# A nanobody against 5-carboxymethyl-2-hydroxymuconate Delta-isomerase

How does a protein grip a surface that mixes small hydrocarbon side chains with long, polar ones? Covering hydrocarbon releases water, but covering a charge or an amide is costly unless the binder supplies a partner for it. That was the problem posed by a site of helices and loops on 5-carboxymethyl-2-hydroxymuconate Delta-isomerase from Limnobacter. All structures and binding effects here were computed with a model, and none was measured.

The target sequence: MPHVTVEYSSNLSTLDVPWVLYKLNQCLVDLDIFQESDIKTRAYRADPFLIGLQDEAVEHAFFVVRVEMLSGRERAVKVQVGQALLRTLEVLRIGLPEVTTQLTVQVQEIEPEIYFKSYTTGD

The starting nanobody: QVQLQESGGGLVQAGGSLRLSCKASGIIIRKNLLTWYRQAPGKERELVALINIRGLTYTVDSVKGRFTISRDNVQNTVYLEMNNLKPEDTAVYYCNAVNPKTNVSYWGQGTQVTVSS

This is the structural model for those sequences.
């Protein structure tokens, strides 16, 4: 663990999603709190989507990052994860001209005693 | 033995300034996530500011622009510079260090800050 899920509105269609996922993983590696091979990031394009009641004069978008990590870390560690990821999105300038894009990061905890993991090989 | 010793607290008038210090021994502060917390009477302990091993800082909105966290890796000391103090900032301020690899955590004893109107 961690598991990272990106969800974004389909009107962000020119976004370089593979590059964003790479930069999010690089951010998490640089915090030095996770094993690199345990960081699993995926993205989902939301189509259709709706934000509020949609004003024709203003176009809106969202880009949401959810990080699931095992519980037991200090509060400051979890705050650092959320803030570092949000800053990464801001530096990447996620969005389009004349589109108001909401960037959010959420950190969720999973109880270690009910998280199960195994490995398989291609034998 | 690891110790974190806070100092620099006291009584100050509203609008005034204080600088808190947290001197560490037995750990290297550059290798730790460093955080200032505070706890007002009857309230839960809350995070105020942090600085990570790469020097990235975060400060909560209620003190943003007034408080600044910094560190001196040579003196093994972390600071909280508090400006434009308000009565709402009255609390015991605690220094915390977390090793990000091991999650081992250390706390100081706290220093009282009292802001009078």
């Amino acid at each position: 663990m961690p598991h990272v899920t990106v969800e974004y509105s389909s009107n962000l269609s020119t976004l370089d999603v593979p590059w964003v996922l790479y930069k999010l993983n690089q951010c998490l590696v640089d915090l030095d709190i996770f094993q690199e091979s345990d960081i699993k990031t995926r993205a989902y394009r939301a189509d259709p989507f709706l934000i509020g009641l949609q004003d024709e004069a203003v176009e809106h978008a969202f880009f949401v990052v959810r990080v699931e990590m095992l519980s037991g870390r200090e509060r400051a560690v979890k705050v650092q994860v959320g803030q570092a990821l949000l800053r990464t999105l801001e530096v990447l300038r996620i969005g389009l001209p004349e589109v108001t894009t909401q960037l959010t990061v959420q950190v969720q905890e999973i109880e270690p005693e009910i998280y199960f993991k195994s490995y398989t090989t291609g034998d | 033995q690891v110790q974190l010793q806070e100092s620099g607290g006291g009584l100050v008038q509203a609008g005034g300034s204080l600088r808190l210090s947290c001197k560490a021994s037995g750990i290297i502060i550059r290798k730790n996530l460093l955080t200032w917390y505070r706890q007002a009477p009857g309230k839960e302990r809350e995070l105020v500011a942090l600085i990570n091993i790469r020097g990235l800082t975060y400060t909560v909105d209620s003190v943003k622009g007034r408080f600044t966290i910094s560190r001196d890796n040579v003196q093994n000391t972390v600071y909280l510079e508090m400006n434009n103090l308000k009565p709402e900032d009255t609390a015991v301020y605690y220094c915390n260090a977390v090793n990000p690899k091991t999650n081992v955590s250390y706390w100081g004893q706290g220093t009282q800050v009292t802001v009078s109107s």

Numbering runs sequentially along each chain, without an antibody scheme. The target offered a helical face, from Ala76 to Arg87, and charged neighbors including Asp30, Asp32, Arg73 and Glu74. The binder's Leu33, Thr35, Leu47 and Leu50 gathered around target Ala76, its CDR2 lay along the helix, and its CDR3 met the loops.

A script chose the substitutions, all in the binder. Each variant was built on and compared with the template, meaning the best design up to that point.

## N52R+L56Y+Y58R

The complex with the N52R+L56Y+Y58R variant was predicted to hold far less tightly than the template's. In the template's CDR2, Asn52 hydrogen-bonded to target Gln80, Leu56 lay against Arg87, and Tyr58 covered Val79 and Gln83. The variant could not be placed reliably. Adding arginines near the target's own arginine may have been unfavorable, but the substitutions could not be judged separately.

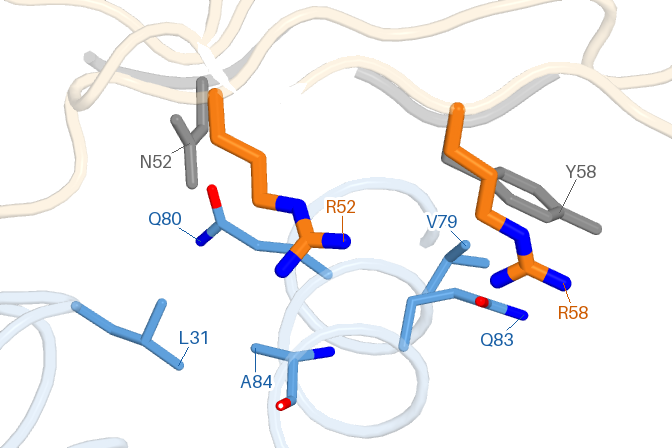
N52R+Y58R near target Val79, Gln80 and Gln83, with old side chains gray, new ones orange and target residues blue. Only one of the repeated predictions is pictured each time, with dashes for its possible hydrogen bonds; the discussion ignores those that don't recur across predictions.

## L33K+R54D+L56F

For binding, L33K+R54D+L56F presumably made the nanobody far inferior to the template. Binder Leu33, in CDR1, had nestled against target Ala76, Val77 and Gln80, while binder Arg54 had formed a salt bridge with Asp30. No dependable pose emerged. Besides enlarging residue 56, the variant put a charge at a largely nonpolar spot and an acid opposite an acid, either of which could have been costly.

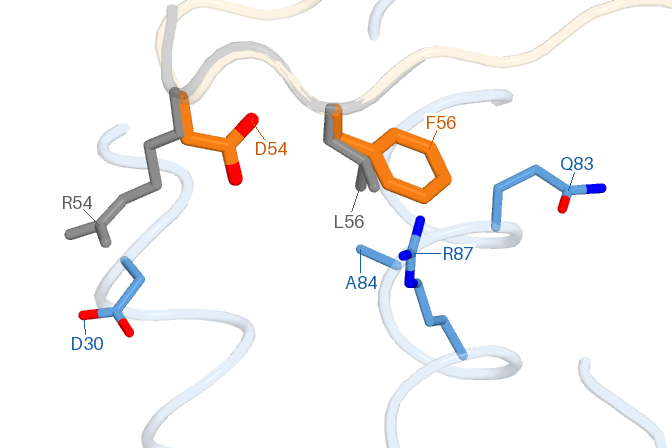
R54D+L56F near target Asp30, Gln83, Ala84 and Arg87.

## L56F

The binder bearing L56F alone outperformed the template in the prediction. Where leucine had reached only target Arg87, phenylalanine also lay against Gln83 and Ala84. A broad ring probably suited the alanine and the methylene groups of its long neighbors. Binder Leu50 also picked up target Gln80, and binder Ile53 picked up Asp32. This became the template, and it pointed to L33K or R54D as the previous variant's trouble.

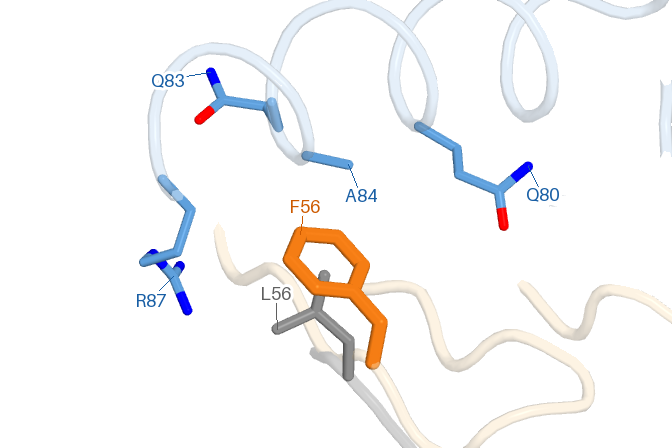
L56F with target Gln80, Gln83, Ala84 and Arg87.

## L33N+R54I+Y58K+P100N

With L33N+R54I+Y58K+P100N, binding was expected to fall steeply from the template's level. Binder Leu33 and Tyr58 had covered the target helix, Arg54 had met the backbone of Asp30, and Pro100 had only grazed the loops. The new binding mode was uncertain. Trading helix-facing leucine and tyrosine for an amide and a charge was a plausible cause, though not an isolated one.

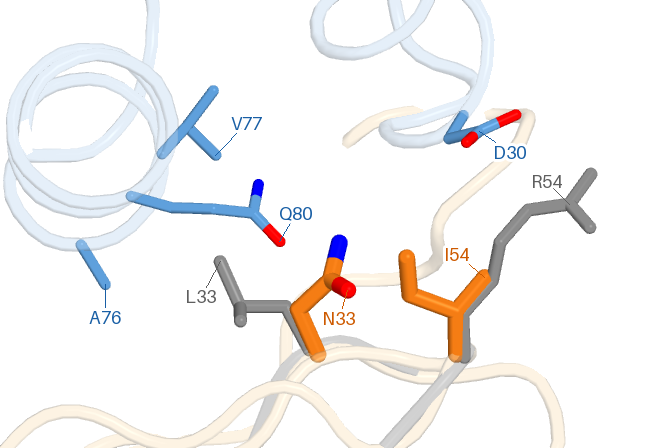
L33N+R54I near target Asp30, Ala76, Val77 and Gln80.

## N52Q

N52Q made the binder a worse partner for the target, as modelled. Glutamine at this CDR2 position still touched target Gln80 but lost asparagine's hydrogen bond to it. Binder Thr35 and Leu47 also left Ala76, and Leu50 left Gln80, although Lys101 gained contact with Asp32. One extra methylene apparently misplaced the amide and disturbed the packing nearby. Asn52 stayed.

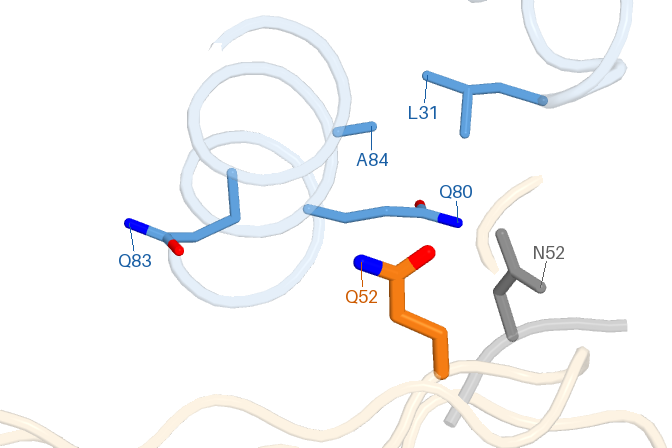
N52Q with target Leu31, Gln80, Gln83 and Ala84.

## P100V

The P100V variant formed a complex predicted to be tighter than the template's. In CDR3, proline had merely brushed target Asp32, Ile33 and Arg73. Valine packed against Ile33 and made a backbone hydrogen bond to Arg73, perhaps because a loop freed of proline's ring could settle better. Binder Ser105 gained a hydrogen bond to target Glu74, while Asn103 lost its bond to that residue's backbone and Ile53 slipped off Asp32. Val100 was carried forward.

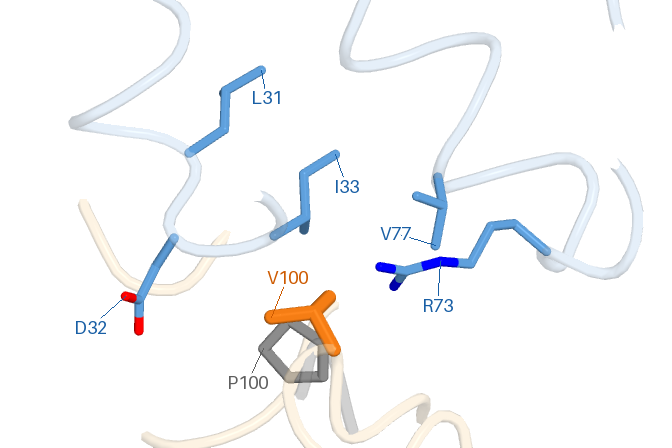
P100V with target Asp32, Ile33, Arg73 and Val77.

## L33V+N52S+I53V+Y58P

L33V+N52S+I53V+Y58P presumably left the binder far weaker than the template. Every one of these side chains shrank, and the model found no convincing arrangement. Binder Ile53 had contributed little, but Leu33, Asn52 and Tyr58 had all engaged the target helix. Shorter replacements may have fallen short of it, and proline may have distorted the binder's strand.

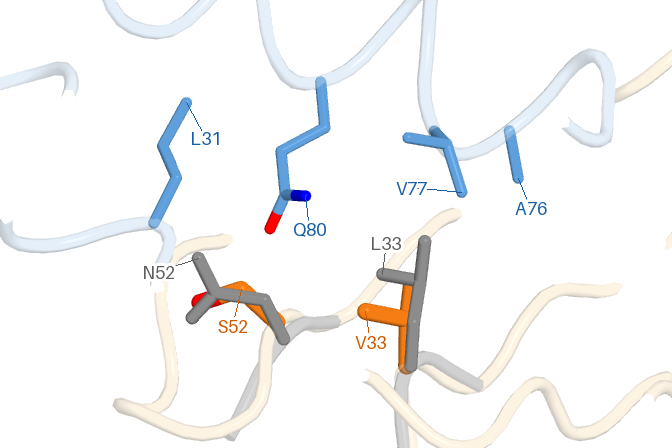
L33V+N52S near target Leu31, Ala76, Val77 and Gln80.

## V98I

The binder carrying V98I underperformed the template in the calculation. Isoleucine kept valine's CDR3 contact with target Glu74 and added Val77, and binder Ile53 regained Asp32. Yet hydrogen bonds disappeared, from framework Tyr37 to the backbone of target Ala76 and from binder Ser105 to Glu74. The added bulk seemed to buy packing at the expense of polar geometry, and Val98 remained.

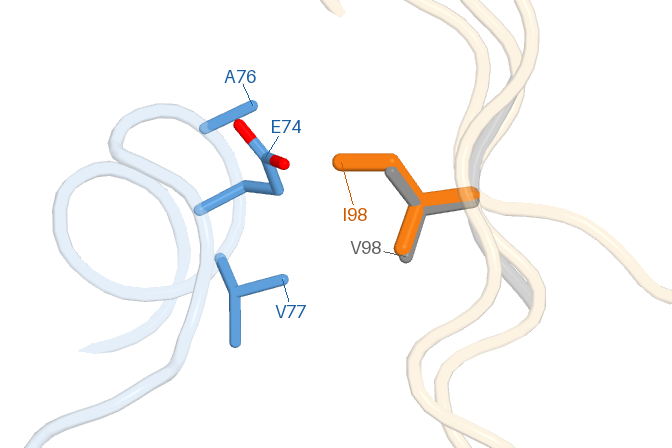
V98I with target Glu74, Ala76 and Val77.

## L33Y+T35V+Y58H+V100A

Once L33Y+T35V+Y58H+V100A was introduced, expected binding dropped far below the template's, and no pose could be trusted. Binder Leu33 and Thr35 had both met target Ala76, Tyr58 had covered Val79, and Val100 had rested on Ile33. Tyrosine may have crowded the helix while histidine and alanine covered less, but no single cause could be assigned.

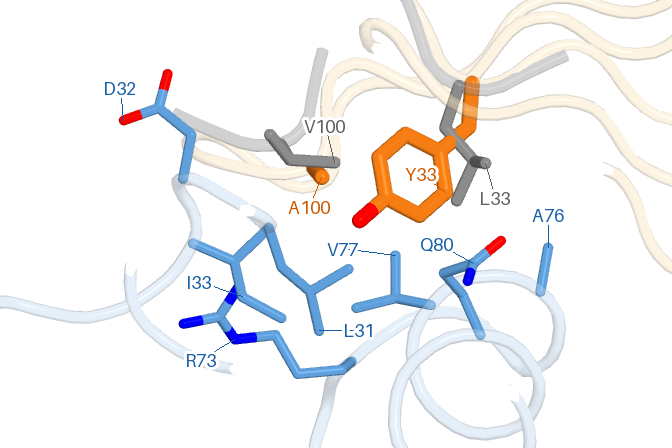
L33Y+V100A near target Ile33, Arg73, Ala76, Val77 and Gln80.

## R54N+G55Y+K101R

R54N+G55Y+K101R gave better predicted binding than the template. By this stage binder Arg54 only leaned on target Asp30, whereas asparagine hydrogen-bonded to its backbone. Binder Arg101 preserved lysine's salt bridge with Asp32, and Tyr55, like the glycine before it, found no lasting contact. The short amide may have helped, but the credit belonged to the set, which entered the template together.

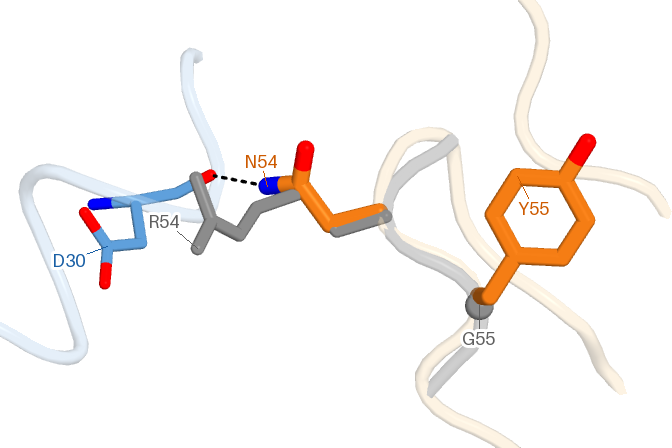
R54N+G55Y beside target Asp30.

## K31N+I53K+V104I+S105A

The complex with the K31N+I53K+V104I+S105A variant was computed to be tighter than the template's. Binder Lys53 kept isoleucine's contact with target Asp32 and added a salt bridge, joining Arg101 at that carboxylate. Binder Ala105 still touched Glu74, without serine's hydrogen bond, and positions 31 and 104 had no steady contact before or after. The new ion pair was the likeliest contributor, though it was not tested alone. All four substitutions were kept.

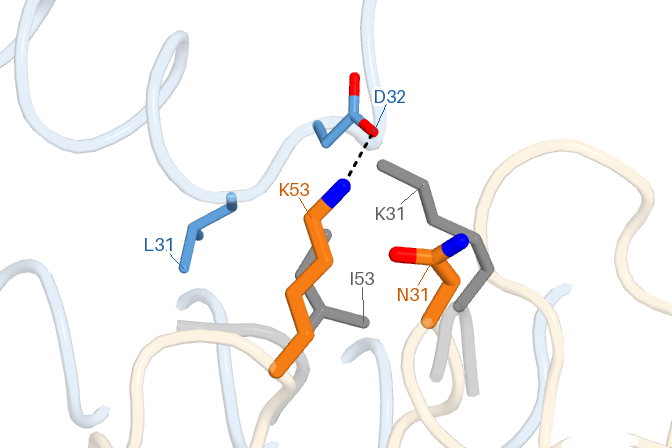
K31N+I53K with target Leu31 and Asp32.

## L50W

As a partner for the target, the L50W variant was presumably far inferior to the template. Leucine at this CDR2 position had spanned target Ala76, Val79 and Gln80, and tryptophan retained only Gln80. Binder Asn52 lost its packing on Gln80, Asn54 its bond to Asp30, and Phe56 its contact with Gln83, while Val98 gained Val77. The indole was probably too large and levered CDR2 away.

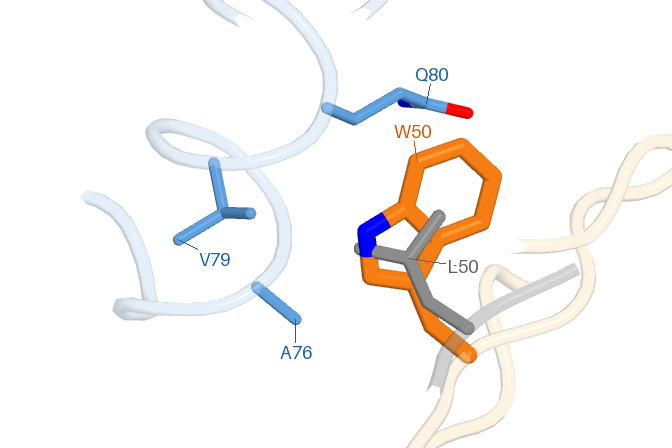
L50W with target Ala76, Val79 and Gln80.

## T57Q+V98L+R101I

The binder with T57Q+V98L+R101I fell far short of the template in predicted binding. Gln57 lost threonine's backbone hydrogen bond to target Arg87, and Ile101 could not replace arginine's salt bridge with Asp32. Leu98 still met Glu74, but binder Tyr37 lost its bond to Ala76, as it had with V98I. Binder Asn103 and Ala105 also lost their packing on Arg73 and Glu74. The damage was widespread and may have had several sources.

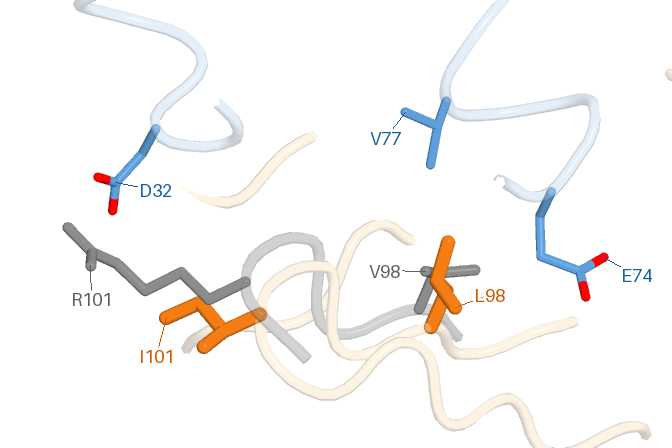
V98L+R101I with target Asp32, Glu74 and Val77.

## F56I+T57W+N103E

After F56I+T57W+N103E, binding was expected to decrease sharply relative to the template. Binder Ile56 scarcely reached target Arg87 and gave up Gln83 and Ala84, although Trp57 kept the backbone bond to Arg87. Binder Glu103 formed a salt bridge with Arg73 but lost asparagine's bonds to the backbone of Gly72 and Glu74. Contacts from binder residues 52 to 54 also thinned. The new ion pair evidently did not offset these losses.

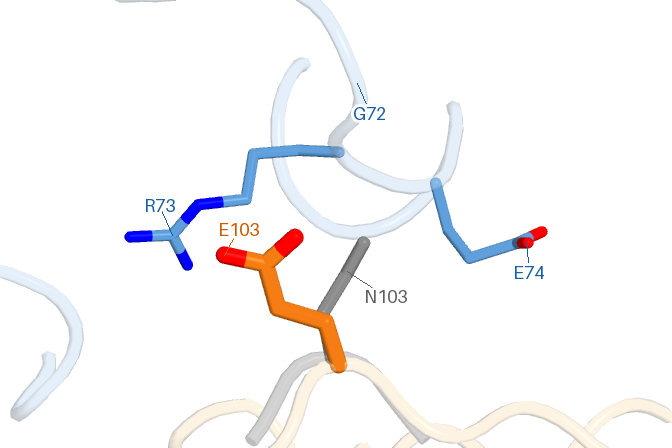
N103E with target Gly72, Arg73 and Glu74.

## L33K+Y58N+N96R+N103W

L33K+Y58N+N96R+N103W made the modelled binding far worse than the template's, leaving the pose unresolved. Binder Asn96 had hardly met target Glu74. The other substitutions, however, removed Leu33 and Tyr58 from the helix and Asn103 from the loop backbone, so several supports were probably disturbed at once.

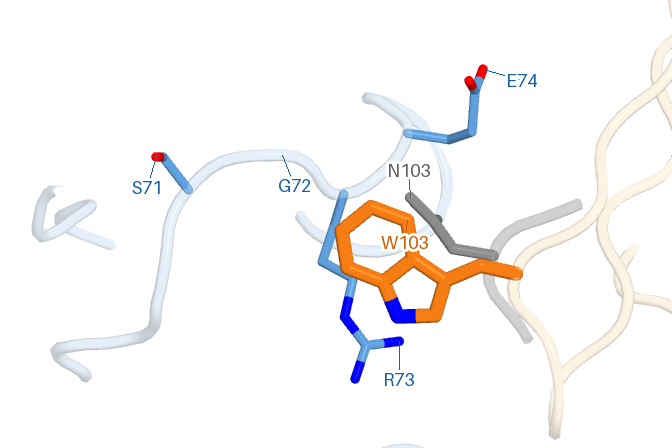
N103W near target Ser71, Gly72, Arg73 and Glu74.

## N103E

The complex with the lone N103E variant was predicted to be far looser than the template's, and its geometry could not be established. This substitution was thus sufficient for a large loss. The binder's asparagine had hydrogen-bonded to the backbone of target Gly72 and Glu74. An amide can donate to backbone carbonyls, which a carboxylate cannot, and the Glu74 side chain may have added repulsion.

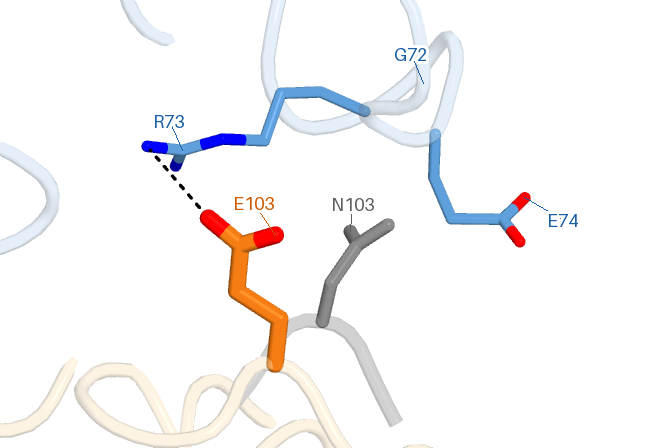
N103E beside target Gly72, Arg73 and Glu74.

## A105S

In terms of binding, A105S presumably left the binder on par with the template. Serine restored the CDR3 hydrogen bond to target Glu74 while keeping the packing, and binder Phe56 gained contact with Gln80. The bond may only have replaced one to water. The result suggested that S105A had contributed little to the earlier gain, and the template kept alanine.

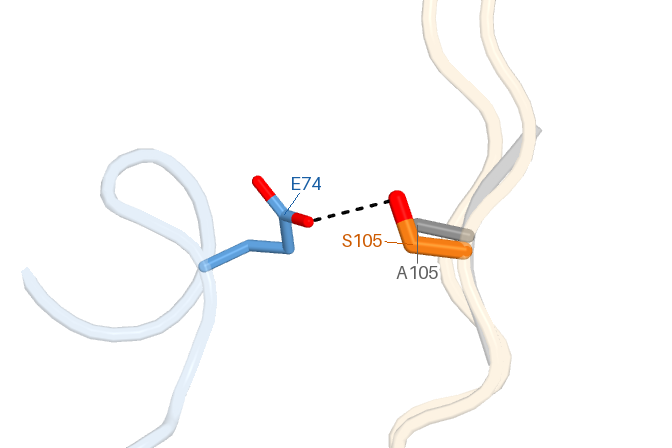
A105S with target Glu74.

## L50V

The binder bearing L50V was computed to underperform the template. Valine only skimmed target Ala76 and Val79 and no longer reached Gln80, all of which leucine had covered. Together with L50W, this suggested a space fitted to leucine, with valine too short and tryptophan too bulky. Leu50 was retained.

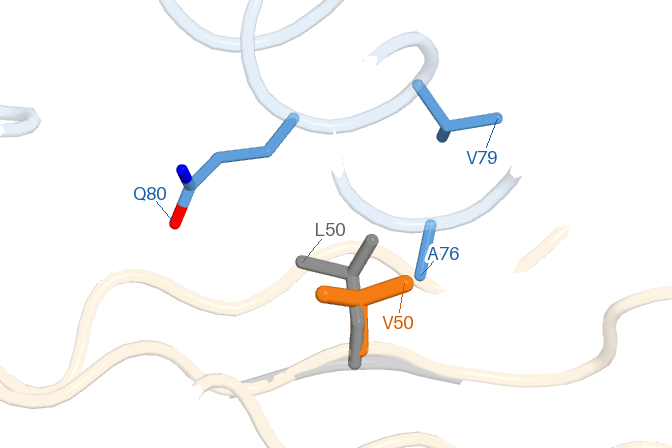
L50V with target Ala76, Val79 and Gln80.

## What this target wants from a binder

The best design carried K31N+I53K+R54N+G55Y+L56F+P100V+K101R+V104I+S105A. It was predicted to bind far better than the starting nanobody, through a confidently modelled interface.

Its sequence: QVQLQESGGGLVQAGGSLRLSCKASGIIIRNNLLTWYRQAPGKERELVALINKNYFTYTVDSVKGRFTISRDNVQNTVYLEMNNLKPEDTAVYYCNAVNVRTNIAYWGQGTQVTVSS

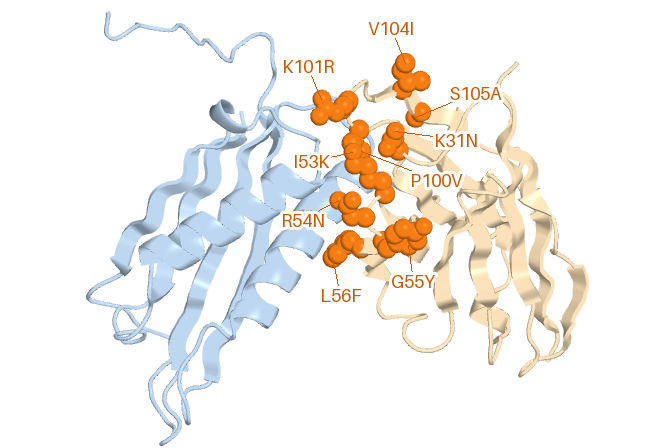
The whole final complex, with the target pale blue, the binder pale orange and side chains that differ from the start as orange spheres.

Along the target helix, the predictions favored closely fitted, mostly nonpolar side chains. These were binder Leu50 over Ala76 and Val79, supported by Leu33, Thr35 and Leu47, with Tyr58 on Val79 and Gln83 and a phenylalanine at 56 spanning Gln83, Ala84 and Arg87. Every variant that altered Leu33 or Tyr58 fared far worse, although neither was changed alone.

Among the polar positions, they favored short amides, with binder Asn52 facing Gln80 and Asn103 facing the backbone of Gly72 and Glu74. Binder Tyr37 and Thr57 added hydrogen bonds to Ala76 and Arg87. Asn54 at Asp30 and the cations Lys53 and Arg101 at Asp32 were favored as parts of combined changes. In CDR3, valine suited both position 100, against target Ile33, and position 98, against Glu74, while position 105 accepted alanine or serine.

The predictions argued against resizing Leu50, lengthening Asn52, enlarging Val98 and placing an acid at 103. They favored a new contact mainly when the surrounding fit survived it.